# Reading an antibody interface on acylphosphatase, mutation by mutation

The target is an acylphosphatase from an Elusimicrobiota bacterium, a small enzyme of a family that hydrolyzes acyl phosphates. The site spans a glycine-rich loop, the helix that follows it and a neighboring hydrophobic loop, with arginines around the edge.

Target sequence: MDKIIIKIYGRVQGIGYRWFIYEIAQKYSLCGWVQNMDDGSVECGVKGLGDDINKFIDEIKKNYILAVVENIEIIKAENVEFPENFIIRR

Starting antibody Fv: VH: EVQLVESGGGLVQPGGSLRLSCAASGFTFDRSFIHWVRQAPGKGLEWVAYIDPDDGITSYADSVKGRFTISADTSKNTAYLQMNSLRAEDTAVYYCARQEFTFDYETGTPTGLEMDYWGQGTLVTVSS VL: DIQMTQSPSSLSASVGDRVTITCRASQSVDDALAWYQQKPGKAPKLLIYSASKLQSGVPSRFSGSRSGTDFTLTISSLQPEDFATYYCQQVWDAPFTFGQGTKVEIK

Here is the predicted structure of the unmutated complex.
């Protein structure tokens, strides 16, 4: 089980993107969260199998018509507590 | 069954105020944006405002900025449009509409990116 | 703001006619475009979402297409219940602007 935090930059807020990310996380049985950040980015933390996380990242970058993903940053999250499900945070 | 019911319309003098309500049922309110769209008599549709009830993000048409405030109460599944400093050109039928973010598991694609359910409208008349 | 230029503003047609209505966006909106039907005294009804996808319960004679910033609503064989006003709307960027509408009248 890998744990990472992903920061997503671009046209990513105010378009329903957190709900799309939520659905893709369900598809791959990932635990974690997604949150709109004050700087206009979306942050998501994911815990799951490495191959599933890679597929998740690929889908969220490419498969939401209203989003324009300009950049992502990925950080290993070894010492972060993760929820047992996937949640949308405010 | 999805329902949106507008209320609070009426006759008001220029400079007056009015608060519209949009009572929603039959869907996940905080997974939706709620929009207000208006239509002046004999005219086309004009988008007014939206709110994301989940995080409070709002946006307004330039014609209403500073005068109208959209809000939501998720405990009541209700959105509101507070209309201040009303003008004759604000006379219209006001609709609320939902934009629910859904997902088609058969095609693996997002759905519901548009306003799929509308209320029947409430009339606001601004006249001396 | 993204302007939606809809044409024609009205048309007259007979039952059975093929009807075409167009919208042009002033900038790219990707497929984030909807088509609505509105009958007098009623709320608008969603017909087409994501430029080309048919809303549930809408007859298959309605179709939508996109070429760049040009969008088309087609009614392949006009029926008596299709006499209404039609609007396009971009849902890409707020303000989520509508076209001015196209009134379809019986000839």
């Amino acid at each position: 089980m890998d744990k990472i935090i992903i920061k997503i930059y671009g046209r990513v807020q105010g378009i329903g993107y957190r709900w799309f990310i939520y659905e893709i996380a369900q598809k791959y049985s990932l635990c974690g969260w997604v949150q709109n950040m004050d700087d206009g980015s979306v942050e998501c933390g994911v815990k799951g199998l490495g191959d599933d996380i890679n597929k998740f990242i690929d889908e969220i970058k490419k498969n939401y018509i209203l989003a324009v993903v300009e950049n992502i940053e990925i950080i290993k999250a070894e010492n972060v507590e993760f929820p047992e499900n996937f949640i949308i945070r405010r | 069954e999805v329902q949106l019911v507008e209320s609070g319309g009426g006759l008001v003098q220029p400079g007056g105020s009015l608060r519209l309500s949009c009572a929603a049922s039959g869907f996940t309110f905080d997974r939706s944006f709620i929009h207000w769209v208006r239509q002046a008599p004999g005219k086309g549709l004009e988008w007014v405002a939206y709110i994301d009830p989940d995080d409070g993000i709002t946006s307004y048409a330039d014609s209403v900025k500073g005068r109208f405030t959209i809000s939501a109460d998720t405990s009541k599944n209700t959105a509101y449009l507070q209309m201040n400093s009303l003008r004759a050109e604000d006379t219209a039928v006001y609709y609320c509409a939902r934009q629910e973010f859904t997902f088609d598991y058969e095609t693996g694609t997002p759905t519901g990116l548009e306003m799929d359910y509308w209320g029947q409208g409430t009339l606001v008349t601004v006249s001396s | 703001d993204i302007q939606m230029t809809q044409s024609p503003s009205s048309l007259s047609a007979s039952v059975g006619d093929r009807v075409t209505i167009t919208c042009r966006a002033s900038q790219s909106v990707d497929d984030a475009l909807a088509w609505y039907q509105q009958k007098p005294g009623k709320a608008p009804k969603l017909l087409i979402y994501s430029a080309s996808k048919l809303q549930s319960g809408v007859p298959s004679r309605f179709s939508g297409s996109r070429s760049g910033t040009d969008f088309t609503l087609t009614i392949s064989s006009l029926q008596p219940e299709d006499f209404a006003t039609y609007y396009c709307q971009q849902v890409w960027d707020a303000p989520f602007t509508f076209g001015q509408g196209t009134k379809v009248e019986i000839k």

All structures and outcomes here come from computation, with no affinity ever measured. Numbering runs sequentially along each chain. Each design is built on, and compared with, the best so far, called the baseline.

## 1. Heavy-chain D52E and Y105K

Heavy-chain D52, in CDR-H2, forms a salt bridge with the target's R18, while Y105, in CDR-H3, hydrogen-bonds to the target's E23. Predicted binding increases, and this design becomes the baseline.

E52 keeps the bridge, and K105 finds no steady partner. Heavy-chain D30 and D54 now reach the target's R90, though D55 loses its bridge to R18. The longer glutamate may rearrange this acidic cluster favorably, but neither mutation can be credited alone.

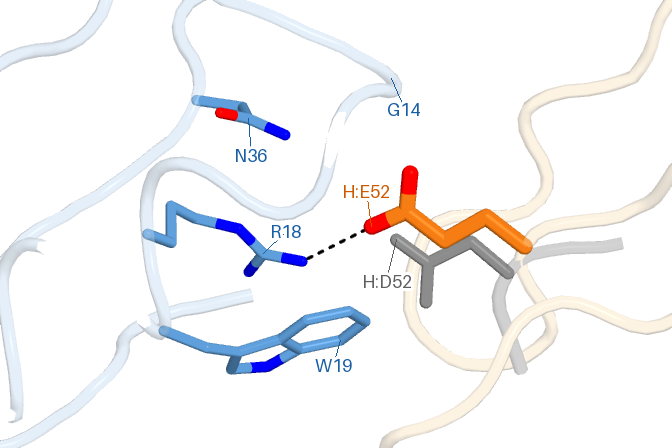
Heavy-chain D52E near target R18 and W19, with the old side chain gray, the new one orange and target residues blue. Here and below, any dashes link polar atoms that lie close in one sampled model; some don't hold up in repeat predictions, and the text doesn't count them.

## 2. Heavy-chain F103I and G108N

Heavy-chain F103 lies against the target's W19, F20, E23 and Y64, and G108 grazes F20 and I24. Modelled binding goes down against the baseline.

I103 holds only F20 and E23, and N108 makes no lasting contact. Isoleucine probably cannot span this aromatic patch as a flat ring does, though N108 may share the blame.

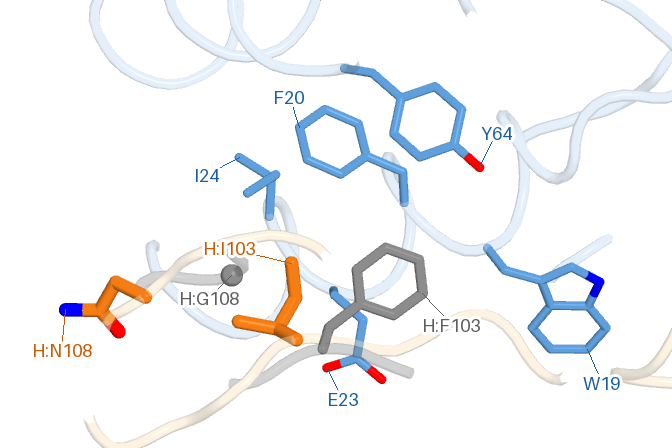
Heavy-chain F103I and G108N with target W19, F20, E23, I24 and Y64.

## 3. Heavy-chain F33Y and I57P

Heavy-chain F33, in CDR-H1, covers the target's G14, I15 and W19, and I57 also rests on G14. Set against the baseline, the variant's predicted binding is far inferior.

No reliable bound structure emerges, so there are no contacts to interpret. The hydroxyl could crowd a snug site, or proline could distort CDR-H2.

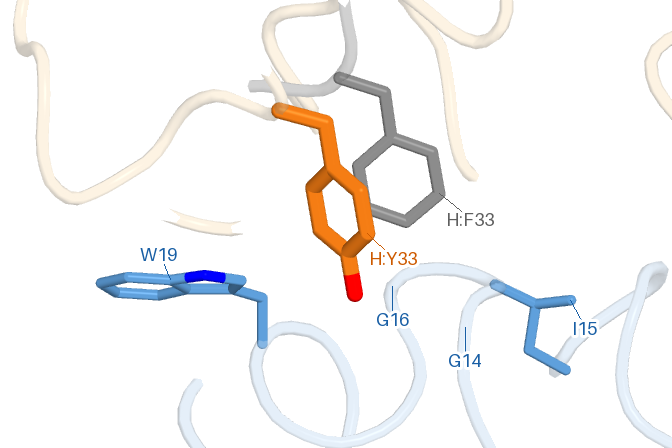
Heavy-chain F33Y beside target G14, I15, G16 and W19.

## 4. Light-chain W92Y

Light-chain W92, in CDR-L3, touches the target's R11, L66 and V68, and makes a backbone hydrogen bond to R11. The computed change in binding is a large increase, giving a new baseline.

Y92 retains only the hydrogen bond. Nearby, light-chain D93 settles against R11, and heavy-chain L113 reaches the target's I65. The smaller ring may let its neighbors seat better, even while touching less itself.

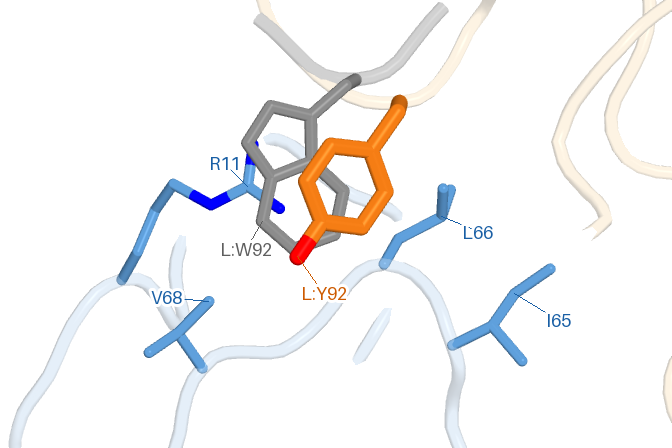
Light-chain W92Y with target R11, I65, L66 and V68.

## 5. Heavy-chain F103Y and K105W

Heavy-chain F103 occupies the target's aromatic patch, while K105 has no steady contact. Predicted binding drops relative to the baseline.

W105 hydrogen-bonds to the target's E23 and lies along Q26 and K27. Y103 gains I24 but leaves W19 and Y64, and heavy-chain F33 also loses W19. The new contacts at the edge seem a poor trade for those at the center.

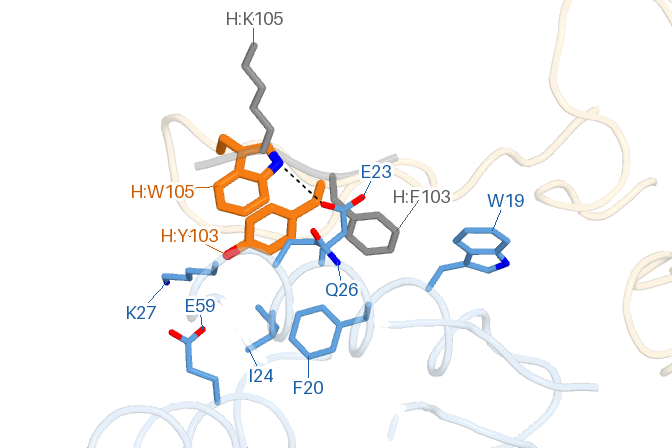
Heavy-chain F103Y and K105W near target W19, F20, E23, I24, Q26 and K27.

## 6. Heavy-chain K105W

Here only the unpartnered heavy-chain K105 changes. Compared with the baseline, modelled binding proves far weaker.

W105 leans on the target's K27, but heavy-chain F103 leaves W19 and Y64, and F33 leaves W19. The bulky indole may pull CDR-H3 out of position, and removing a positive charge near the target's E23 could also matter.

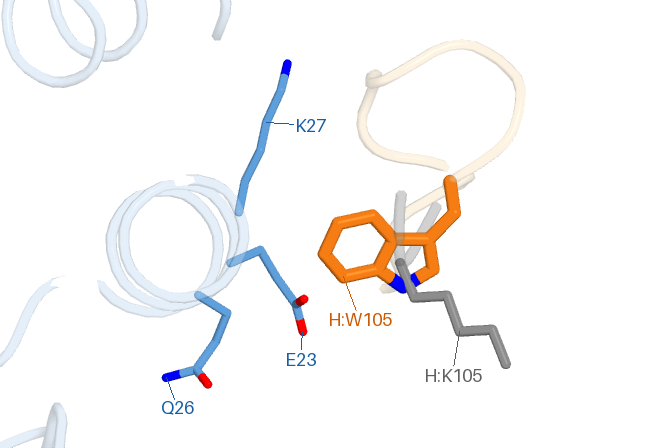
Heavy-chain K105W beside target E23, Q26 and K27.

## 7. Heavy-chain F103Y

This adds just a hydroxyl to heavy-chain F103, the ring against the target's W19, F20, E23 and Y64. The result is a large decrease in predicted binding.

Y103 touches only E23 and I24, suggesting that the polar tip displaces the ring from the aromatic patch. The contacts do not explain why F103Y and K105W each cost more alone than together.

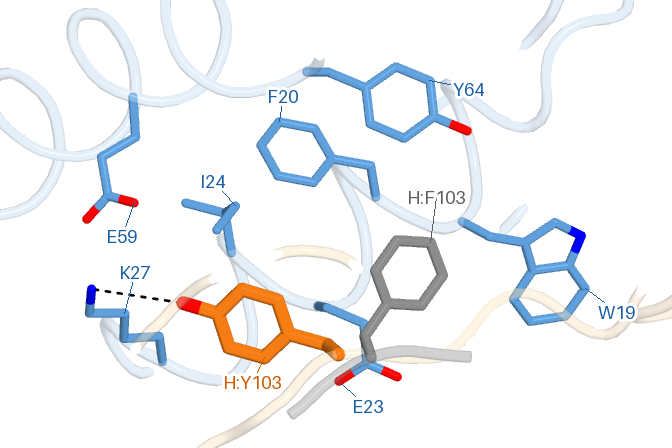
Heavy-chain F103Y with target W19, F20, E23, I24 and Y64.

## 8. Heavy-chain K105W and light-chain A32V

Heavy-chain K105 lacks a stable partner, and light-chain A32, in CDR-L1, only brushes the target's I65 and L66. Computed binding falls well below the baseline.

V32 packs against both hydrophobic residues, while W105 merely skims the target's E23, and heavy-chain F33 again loses W19. Since K105W is costly alone, this says little about the valine.

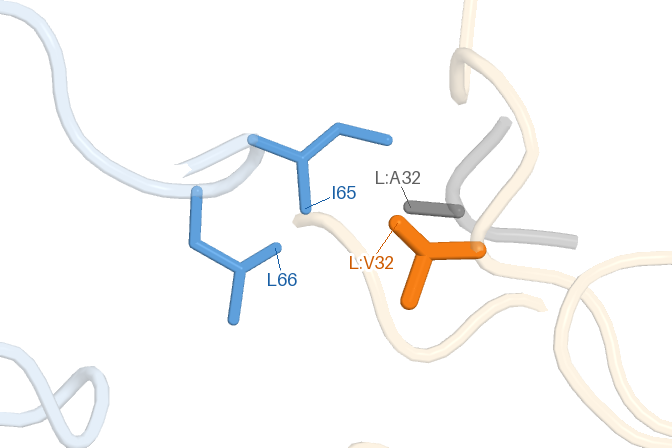
Light-chain A32V next to target I65 and L66.

## 9. Heavy-chain E100Y and light-chain D30K

Heavy-chain E100 has no steady hold on the target, while light-chain D30 rests against the target's I65. In predicted binding, variant and baseline are about indistinguishable, so the baseline stays.

Y100 also stays clear, and K30 hydrogen-bonds to the backbone of I65. Both positions may be tolerant, though opposing effects could cancel.

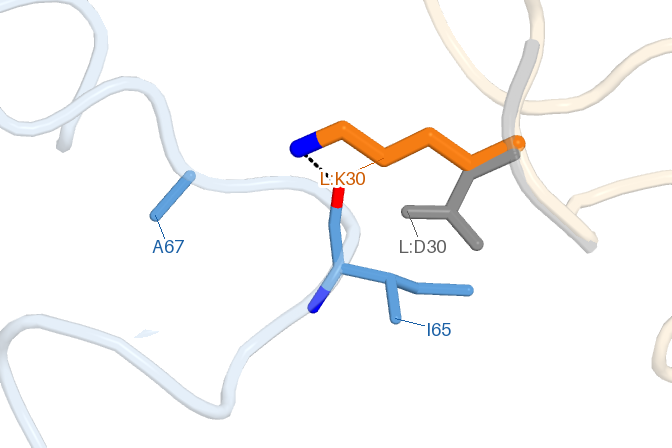
Light-chain D30K near target I65 and A67.

## 10. Heavy-chain F101L and E106Y

Heavy-chain F101 sits on the target's I15, G16 and W19, while E106 is at the fringe of K27. Modelled binding shows a steep decrease.

L101 loses I15, Y106 still hardly reaches K27, and heavy-chain T107 loses its backbone hydrogen bond to that lysine. Leucine may underfill the site, or the missing negative charge near K27 may hurt.

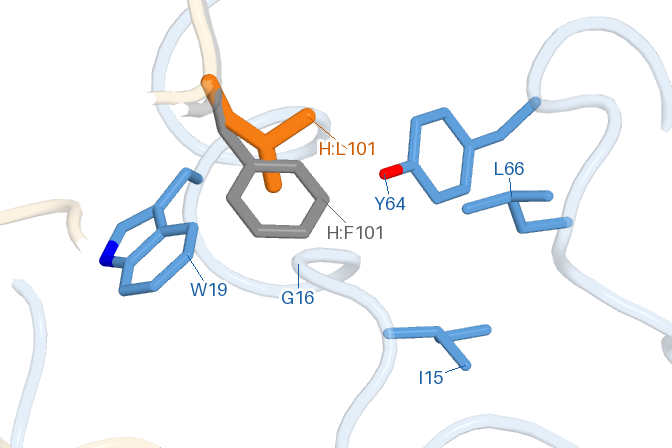
Heavy-chain F101L with target I15, G16, W19, Y64 and L66.

## 11. Heavy-chain D30L and D55G

In this baseline, heavy-chain D30 only grazes the target's W19, and D55 hydrogen-bonds to N36. Predicted binding is sharply down.

L30 gains nothing, G55 loses the hydrogen bond, and heavy-chain F33 and F101 both leave W19. Removing two acids near the target's R18 and R90 probably spoils the charge match.

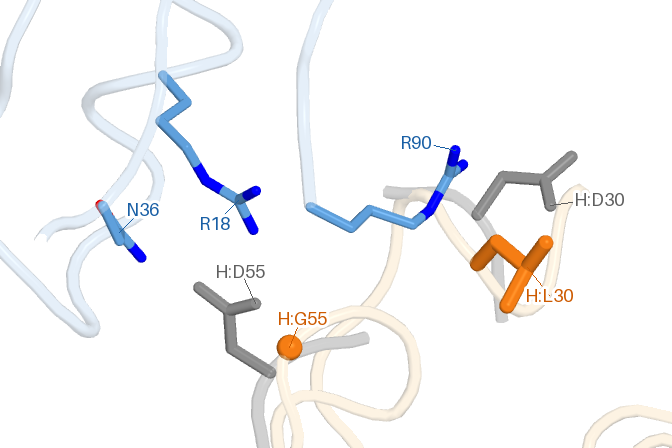
Heavy-chain D30L and D55G near target R18, N36 and R90.

## 12. Heavy-chain T111G and light-chain A32V

Heavy-chain T111 makes no steady contact, and light-chain A32 falls just short of packing on the target's I65 and L66. The variant's computed binding is superior to the baseline's, and both mutations carry forward.

V32 meets both residues, although heavy-chain L113 gives up the target's Y64 and I65. Valine's extra methyl groups plausibly fill a hydrophobic gap. G111 touches nothing but may relax CDR-H3, so the credit cannot be divided.

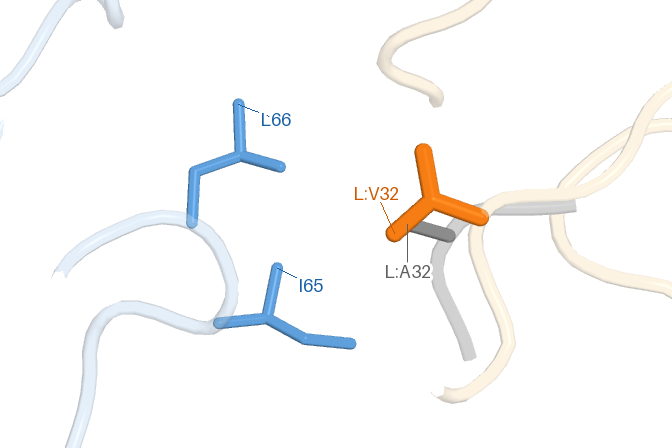
Light-chain A32V beside target I65 and L66.

## 13. Heavy-chain R31T and G108L

Heavy-chain R31 lies on the target's W19 and forms a salt bridge with E23, while G108 skims F20 and I24. Predicted binding decreases greatly.

T31 keeps W19 but loses the bridge, and L108 adds packing on the target's I24 and K27. The lost charge pair is one likely cause. Another is that the loop needs glycine at 108, which also fits design 2.

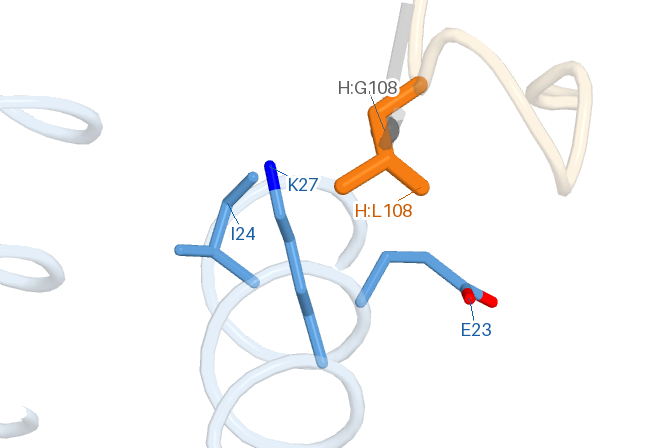
Heavy-chain G108L with target E23, I24 and K27.

## 14. Heavy-chain F33W and F103L

Heavy-chain F33 and F103 both touch the target's W19, the first beside G14 and I15, the second beside F20, E23 and Y64. Modelled binding is far down on the baseline.

W33 shifts to G14 and G16, and L103 keeps only F20 and E23. Neither reaches W19, and heavy-chain R31 loses its salt bridge. One ring may be too large and the leucine too small.

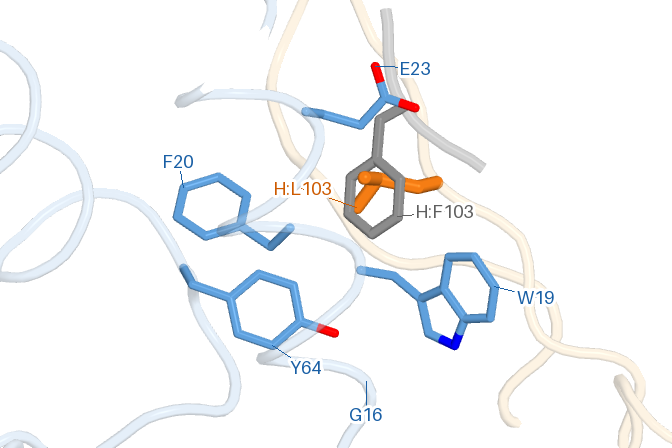
Heavy-chain F103L near target G16, W19, F20, E23 and Y64.

## 15. Heavy-chain K105W

Heavy-chain K105, still without a steady partner, now mutates in the baseline carrying T111G and light-chain A32V. Against that baseline, predicted binding is markedly inferior.

W105 engages the target's E23, Q26 and K27, but heavy-chain F101 trades I15 and G16 for F20 and Y64, and F103 leaves W19. Once more, tryptophan appears to unsettle the central packing.

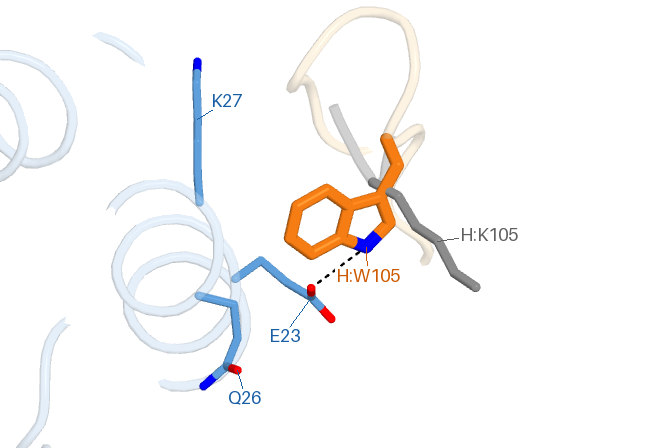
Heavy-chain K105W alongside target E23, Q26 and K27.

## 16. Heavy-chain Y50A

Heavy-chain Y50, in CDR-H2, hydrogen-bonds to the backbone of the target's G14. Computed binding takes a large drop.

A50 cannot reach the target, and heavy-chain F33 loses W19. The tyrosine probably both anchors the glycine-rich loop and braces F33.

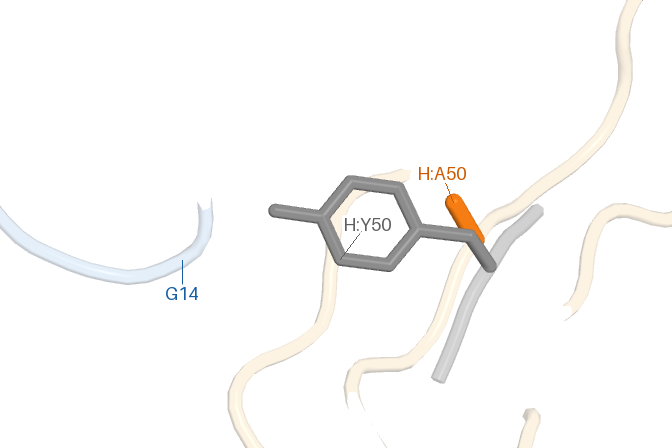
Heavy-chain Y50A near target G14.

## 17. Heavy-chain F103Y and K105W

The pair from design 5 returns on the current baseline, where heavy-chain F103 spans the target's aromatic patch and K105 remains free. Predicted binding is down by a wide margin.

W105 again meets the target's E23, Q26 and K27, while Y103 gains I24 and abandons W19 and Y64. Those two aromatic contacts seem to be worth more than the additions.

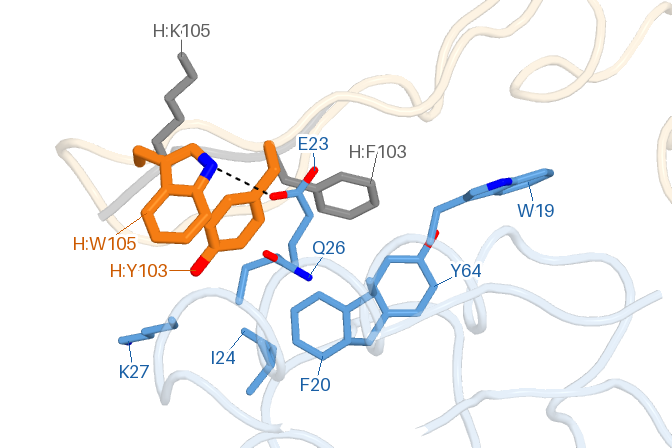
Heavy-chain F103Y and K105W with target W19, F20, E23, I24, Q26, K27 and Y64.

## What this target wants

The best overall is design 12, carrying heavy-chain D52E, Y105K and T111G with light-chain A32V and W92Y. Its modelled interface is confident, and its predicted binding is far better than the starting antibody's.

Final sequence: VH: EVQLVESGGGLVQPGGSLRLSCAASGFTFDRSFIHWVRQAPGKGLEWVAYIEPDDGITSYADSVKGRFTISADTSKNTAYLQMNSLRAEDTAVYYCARQEFTFDKETGTPGGLEMDYWGQGTLVTVSS VL: DIQMTQSPSSLSASVGDRVTITCRASQSVDDVLAWYQQKPGKAPKLLIYSASKLQSGVPSRFSGSRSGTDFTLTISSLQPEDFATYYCQQVYDAPFTFGQGTKVEIK

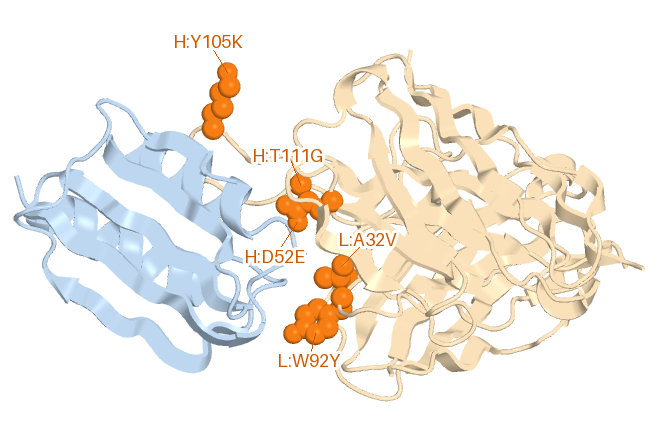
The final complex, with the target pale blue, the binder pale orange and side chains that differ from the start as orange spheres.

At the center, the predictions favor phenylalanines at heavy-chain 33, 101 and 103, gathered around the target's W19, and tyrosine at heavy-chain 50 bonding to G14. Around them, they favor complementary charges: heavy-chain E52, D54 and D55 facing the target's R18 and R90, heavy-chain R31 facing E23, and light-chain D93 facing R11.

On the light chain, tyrosine is preferred to tryptophan at 92. Valine at 32 suits the target's I65 and L66, though it is never tested alone.

The predictions argue most directly against heavy-chain F103Y, K105W and Y50A. Paired mutations also caution against resizing the central rings, stripping the acidic cluster or replacing heavy-chain G108. Above all, they disfavor new contacts at the rim that come at the cost of packing on the target's W19.